Client: How does a small helical binder hold a surface where oily side chains lie among charges and amides? My target is the hybrid sensory histidine kinase BarA from Bythopirellula, possibly just one domain of it.

Target: MQVSQTLQPIYSVFGDNPNLAELVEIFVSELPQRVETLQSHAEVEDWESLSRVAHQLNGNASSYGFPQLSTLAARIEYACRGENSSDEILRSLDNFVEQCELVRAGAAA

Starting binder: SGYRERLRIVRRTIERLADEDPEAIEMLARISRNELLDADDDLDPEERARIRAMSPEEIAAYIRAL

Consultant: It has to cover the oily patches while finding partners for the polar groups it buries. Here, binder helix 1 lies against the target's E22, L23 and I26, and helix 2 runs from the target's F14 and L20 toward Q56. All structures and binding changes here come from computer prediction, not measurement.

Client: What does the first trial, L28E in binder helix 2, do?

Consultant: It is predicted to diminish binding. Leucine rests against the target's L20, whereas the glutamate variant has no reliable pose. Burying a charge there is a plausible cause, though uncertain. The start remains the running best.

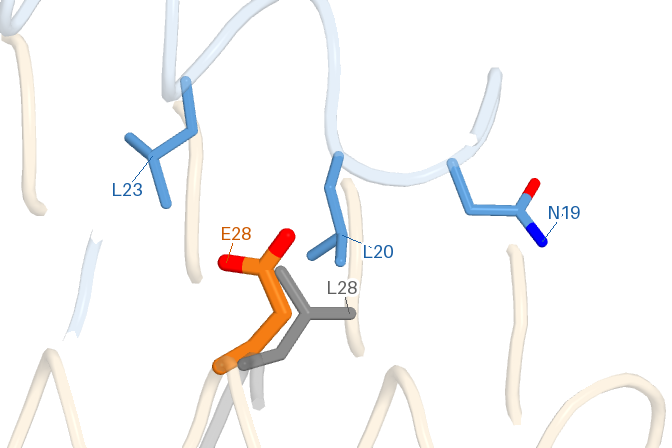
Binder change L28E near target N19, L20 and L23, with the old side chain gray, the new one orange and target residues blue. Throughout, dashed lines are the polar contacts of just the one model drawn; the discussion ignores those that don't recur across predictions.

Client: And D38N in helix 2, with P45E in helix 3?

Consultant: The pair is predicted to boost binding and becomes the running best. Aspartate only leans on the target's Q56. Asparagine, which can donate hydrogen bonds as well as accept them, also bonds to that residue's backbone and to target N60. Position 45 has no lasting contact either way, so D38N is the likelier contributor, although it isn't isolated.

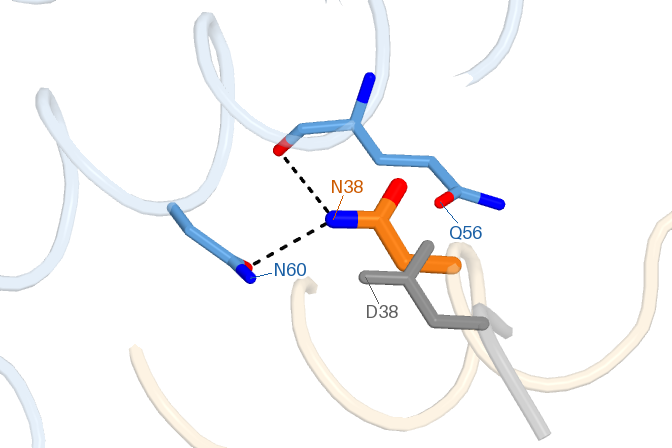
Binder change D38N beside target Q56 and N60.

Client: What about G2S, I9F and M27L together?

Consultant: They are predicted to diminish binding, so none stays. Serine gains a hydrogen bond to target E30, and leucine keeps methionine's contacts with target F14 and L20. But phenylalanine loses isoleucine's contact with target I26, and binder R12 loses its salt bridge to target E22. The ring may fit poorly there.

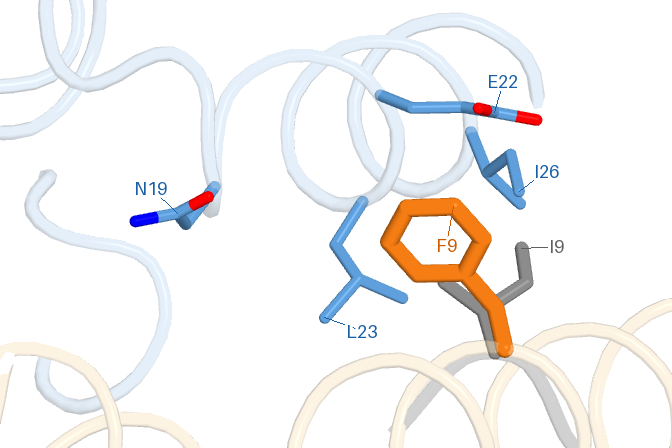
Binder change I9F with target N19, E22, L23 and I26.

Client: How does R6Q, in helix 1, fare alone?

Consultant: It is predicted to diminish binding sharply and is dropped. Arginine lies along the target's L23, I26 and Y64, forms a salt bridge with E30 and hydrogen-bonds to Y64. Glutamine retains just the I26 contact and a hydrogen bond to E30. Arginine's reach and charge seem worth having, even near the target's positive R34.

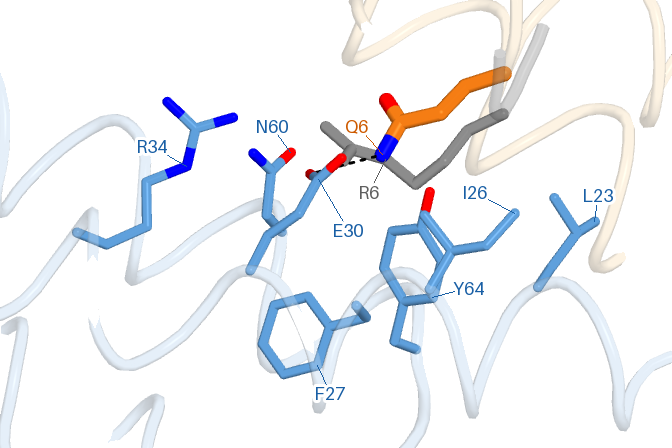
Binder change R6Q among target residues including I26, E30, R34 and Y64.

Client: Suppose we combine A18G, in a loop, with N34S in helix 2?

Consultant: That is predicted to boost binding, and both join the running best. Like asparagine, serine hydrogen-bonds to the target's G59 backbone and to N60, but it adds a bond to the N60 backbone. A short hydroxyl may suit this close approach. Position 18 has no regular target contact, though its glycine could matter indirectly.

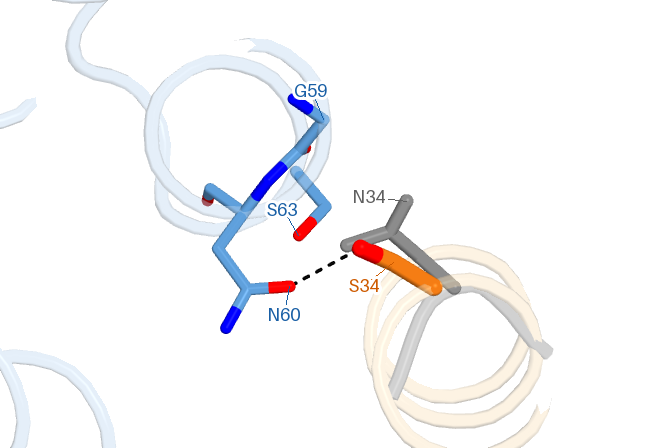
Binder change N34S near target G59, N60 and S63.

Client: Then G2Y with E35Q?

Consultant: This trial is predicted to diminish binding greatly, and neither change stays. Glycine only grazes target E30, while the glutamate on helix 2 hydrogen-bonds to target N60 and Y64. The variant cannot be placed with confidence, so tyrosine's bulk, the lost charge or both could be responsible.

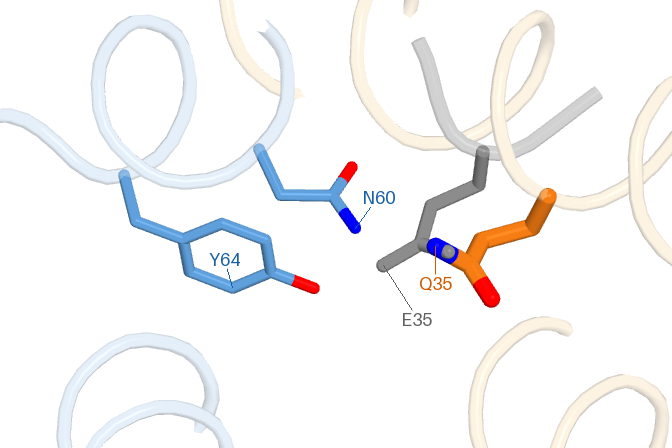
Binder change E35Q beside target N60 and Y64.

Client: What happens with Y3W, early in helix 1?

Consultant: Tryptophan is predicted to boost binding and enters the running best. Neither ring touches the target consistently. Binder S1 gains a backbone hydrogen bond to target E30, while binder R6 loses contact with target L23. The helix may shift, but the contacts don't really explain the gain.

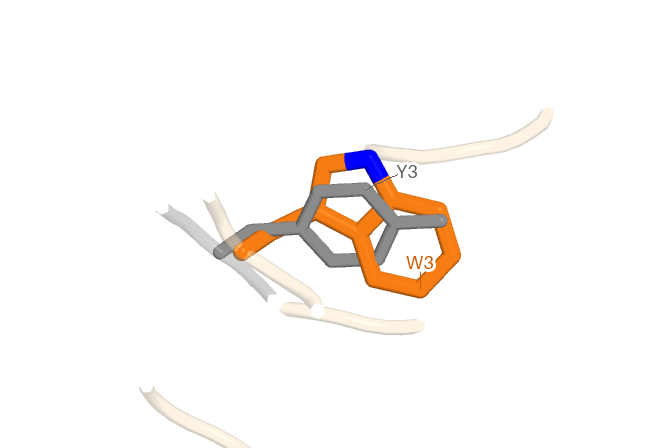
Binder change Y3W, with no target residue close enough to draw.

Client: And I9V with the loop change D41Y?

Consultant: Together they are predicted to diminish binding and are set aside. Valine touches the target's E22 and L23 as isoleucine does, while tyrosine gives up aspartate's faint contact with target R52 and Q56. Binder D21 also loses its hydrogen bond to target N17. The cause could lie with either change.

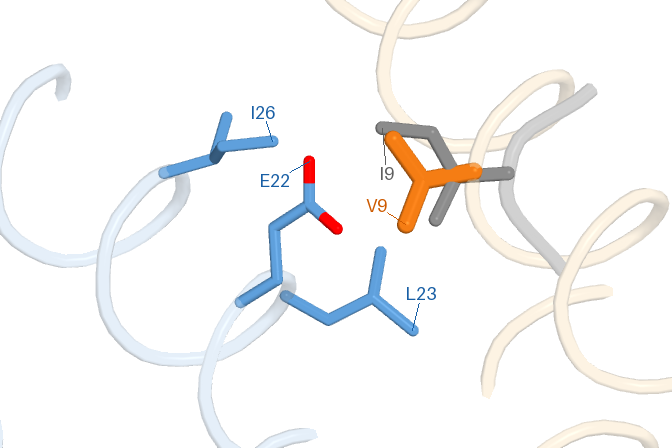
Binder change I9V facing target E22, L23 and I26.

Client: How about D21L, in the loop after helix 1, with R30S?

Consultant: They are predicted to diminish binding markedly, so the running best stands. Aspartate hydrogen-bonds to the target's N17 and N19; leucine's side chain cannot, and merely brushes N19. Position 30 goes from skimming target S63 to a backbone hydrogen bond with it. Losing the aspartate's bonds probably outweighs that.

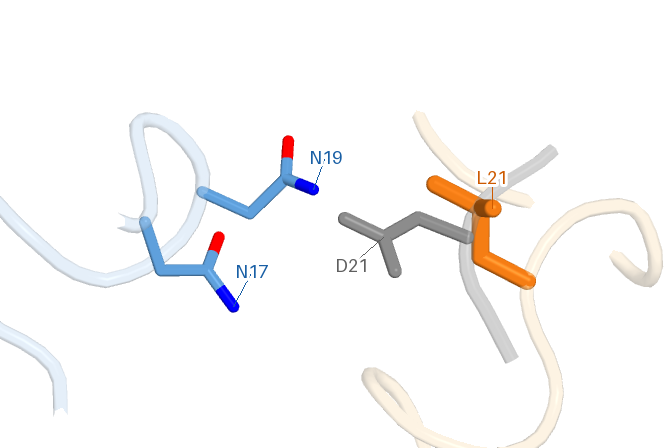
Binder change D21L beside target N17 and N19.

Client: What of I9L with S34E?

Consultant: The combination is predicted to diminish binding and isn't kept. Leucine preserves the contacts with target E22 and L23. Glutamate sits against target G59 without serine's hydrogen bonds to G59 and N60, which makes it the stronger suspect.

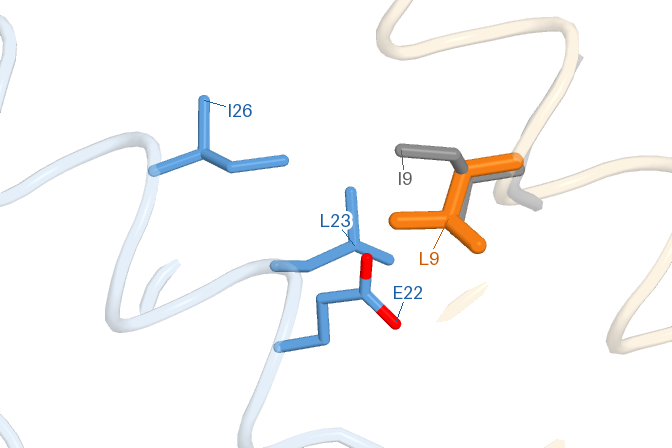
Binder change I9L near target E22, L23 and I26.

Client: And A39Y by itself, in helix 2?

Consultant: It is predicted to diminish binding, so alanine stays. Alanine has no stable target contact, whereas tyrosine hydrogen-bonds to target R34 and rests on Q56. However, binder N38 loses its bond to target N60, and binder S1 its bond to target E30. The new contacts may come at the expense of existing ones.

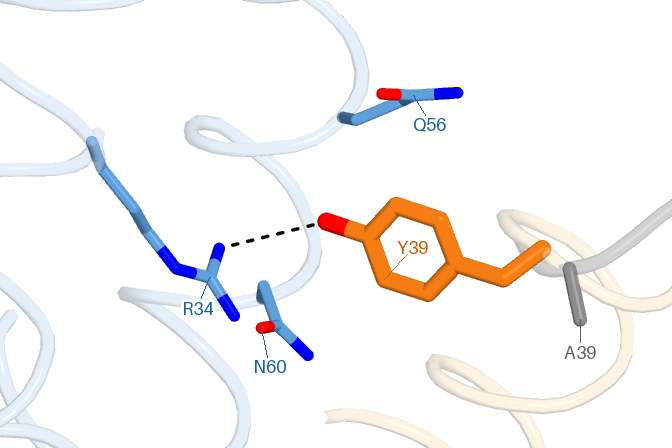
Binder change A39Y with target R34, Q56 and N60.

Client: What does S34L do?

Consultant: On its own, it is predicted to diminish binding steeply and is discarded. Leucine presses against target G59 and N60 without serine's hydrogen bonds, and binder N38 loses its bond to the target's Q56 backbone. This suggests that oily bulk cannot replace a small polar group here.

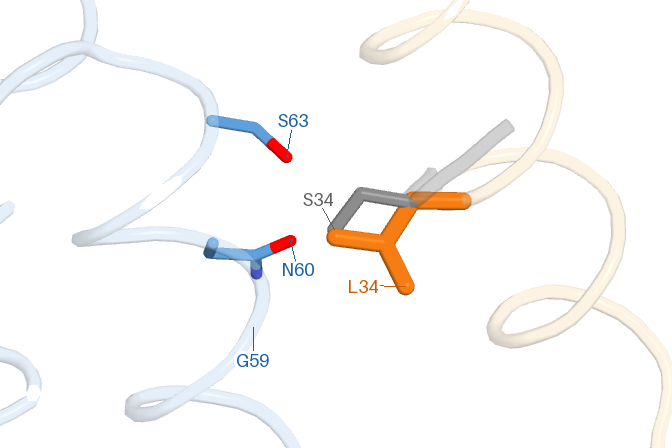
Binder change S34L near target G59, N60 and S63.

Client: And L17Y, in helix 1, with R30T?

Consultant: These are predicted to diminish binding substantially, and neither carries forward. Threonine makes firmer contact with target S63 than arginine does. Yet tyrosine hardly reaches target N19, which leucine lies against, and binder R16 loses its hydrogen bond to N19. The ring may unsettle that corner.

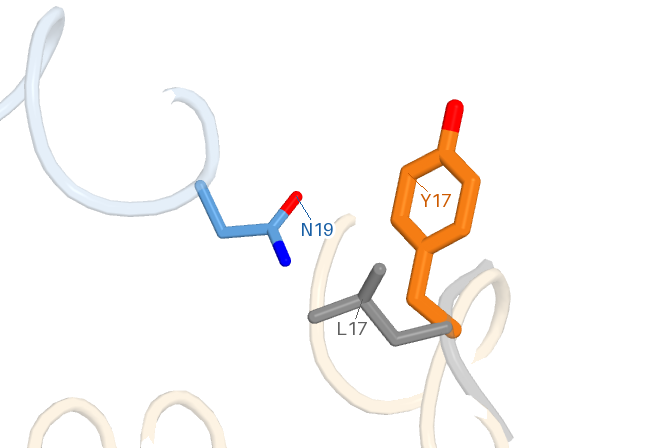
Binder change L17Y beside target N19.

Client: What about M27A and R30N in helix 2, plus A65S in helix 4?

Consultant: The set is predicted to boost binding and becomes the running best. Alanine still meets the target's F14 and L20, and binder A24 gains contact with L20, so a smaller side chain may let the helix settle closer. Asparagine, like arginine, only skims target S63, and position 65 has no lasting contact. No change earns the credit alone.

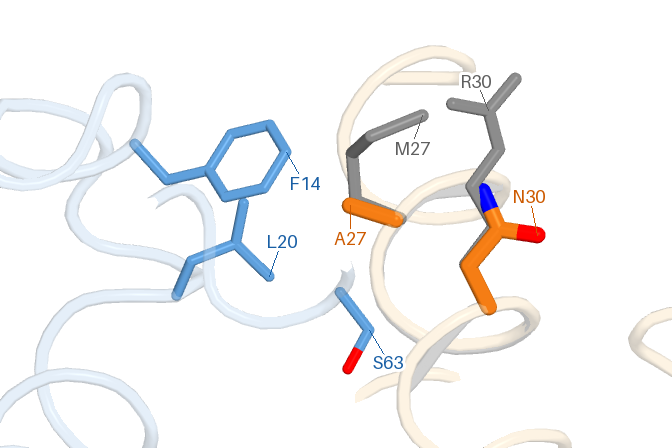
Binder changes M27A and R30N with target F14, L20 and S63.

Client: Then A27F, S34H and N38Y?

Consultant: They are predicted to diminish binding severely and are all left behind. Phenylalanine adds target Y64 to alanine's contacts. Histidine bonds to target N60 as serine does, but trades the G59 backbone for that of Q56. Tyrosine lies on target H55 and Q56, losing asparagine's hydrogen bonds. That loss, or crowding by the rings, may be responsible.

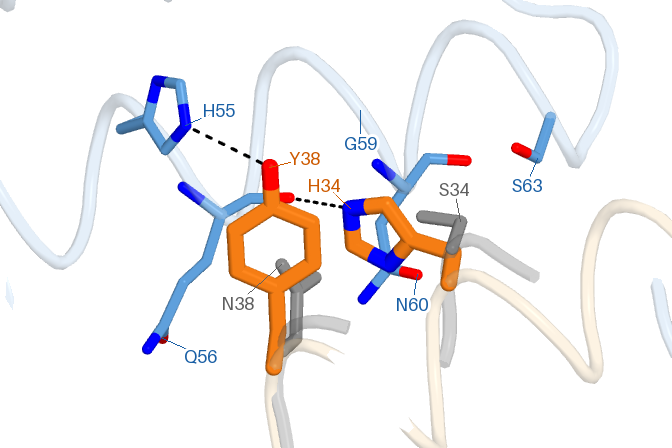
Binder changes S34H and N38Y near target H55, Q56, G59, N60 and S63.

Client: And V10A, in helix 1, with A39Y?

Consultant: This is predicted to leave binding about the same, and the running best stands. Alanine loosens valine's contact with target L23. Tyrosine reaches target Q56 and bonds to R34 and N60, while binder N38 again loses its N60 bond. Gains and losses may cancel.

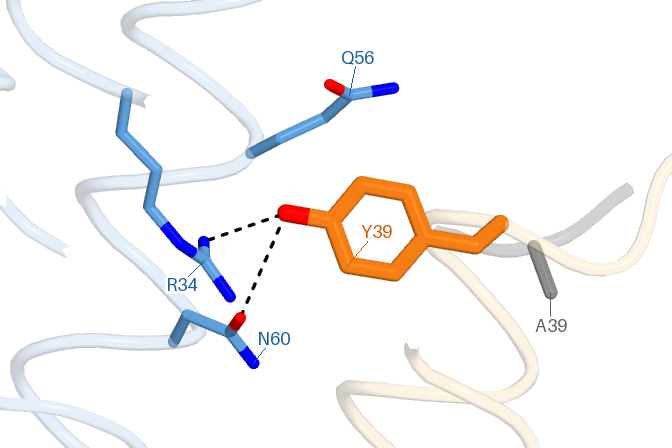
Binder change A39Y beside target R34, Q56 and N60.

Client: Which design is best overall?

Consultant: The one carrying Y3W, A18G, M27A, R30N, N34S, D38N, P45E and A65S. It is predicted to bind far better than the start, with a confidently modelled interface.

Final binder: SGWRERLRIVRRTIERLGDEDPEAIEALANISRSELLNADDDLDEEERARIRAMSPEEIAAYIRSL

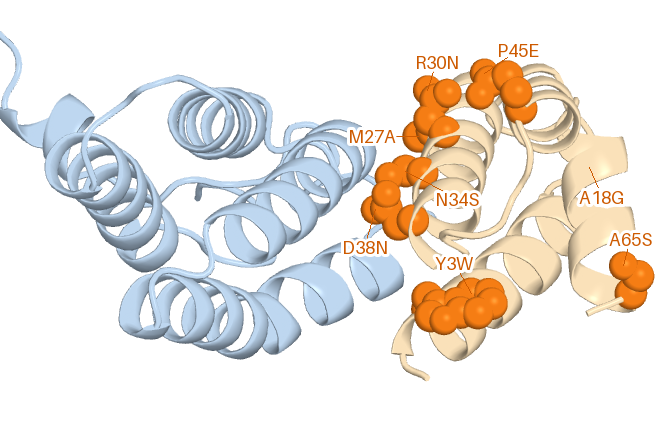
The final complex, with the target pale blue, the binder pale orange and side chains that differ from the start as orange spheres.

Client: So what does this target want?

Consultant: The predictions favor binder R6, long and positive, reaching across target L23 and I26 to E30 and Y64. They favor nonpolar contact from binder I9 and V10 on target L23, from A24, A27 and L28 around target L20, and from I31 on target S63 and Y64. At the target's N17 and N19, they favor hydrogen bonding by binder D21, with R16 and L17 supporting at N19. Along the target's Q56, G59, N60 and Y64, they favor polar partners: binder S34, E35 and N38.

The clearest things to avoid are a shorter, neutral residue at binder position 6, a negative charge at 28 and oily bulk at 34. Rings at 9, 17, 27 and 38 also look unpromising, though each appears only alongside other changes.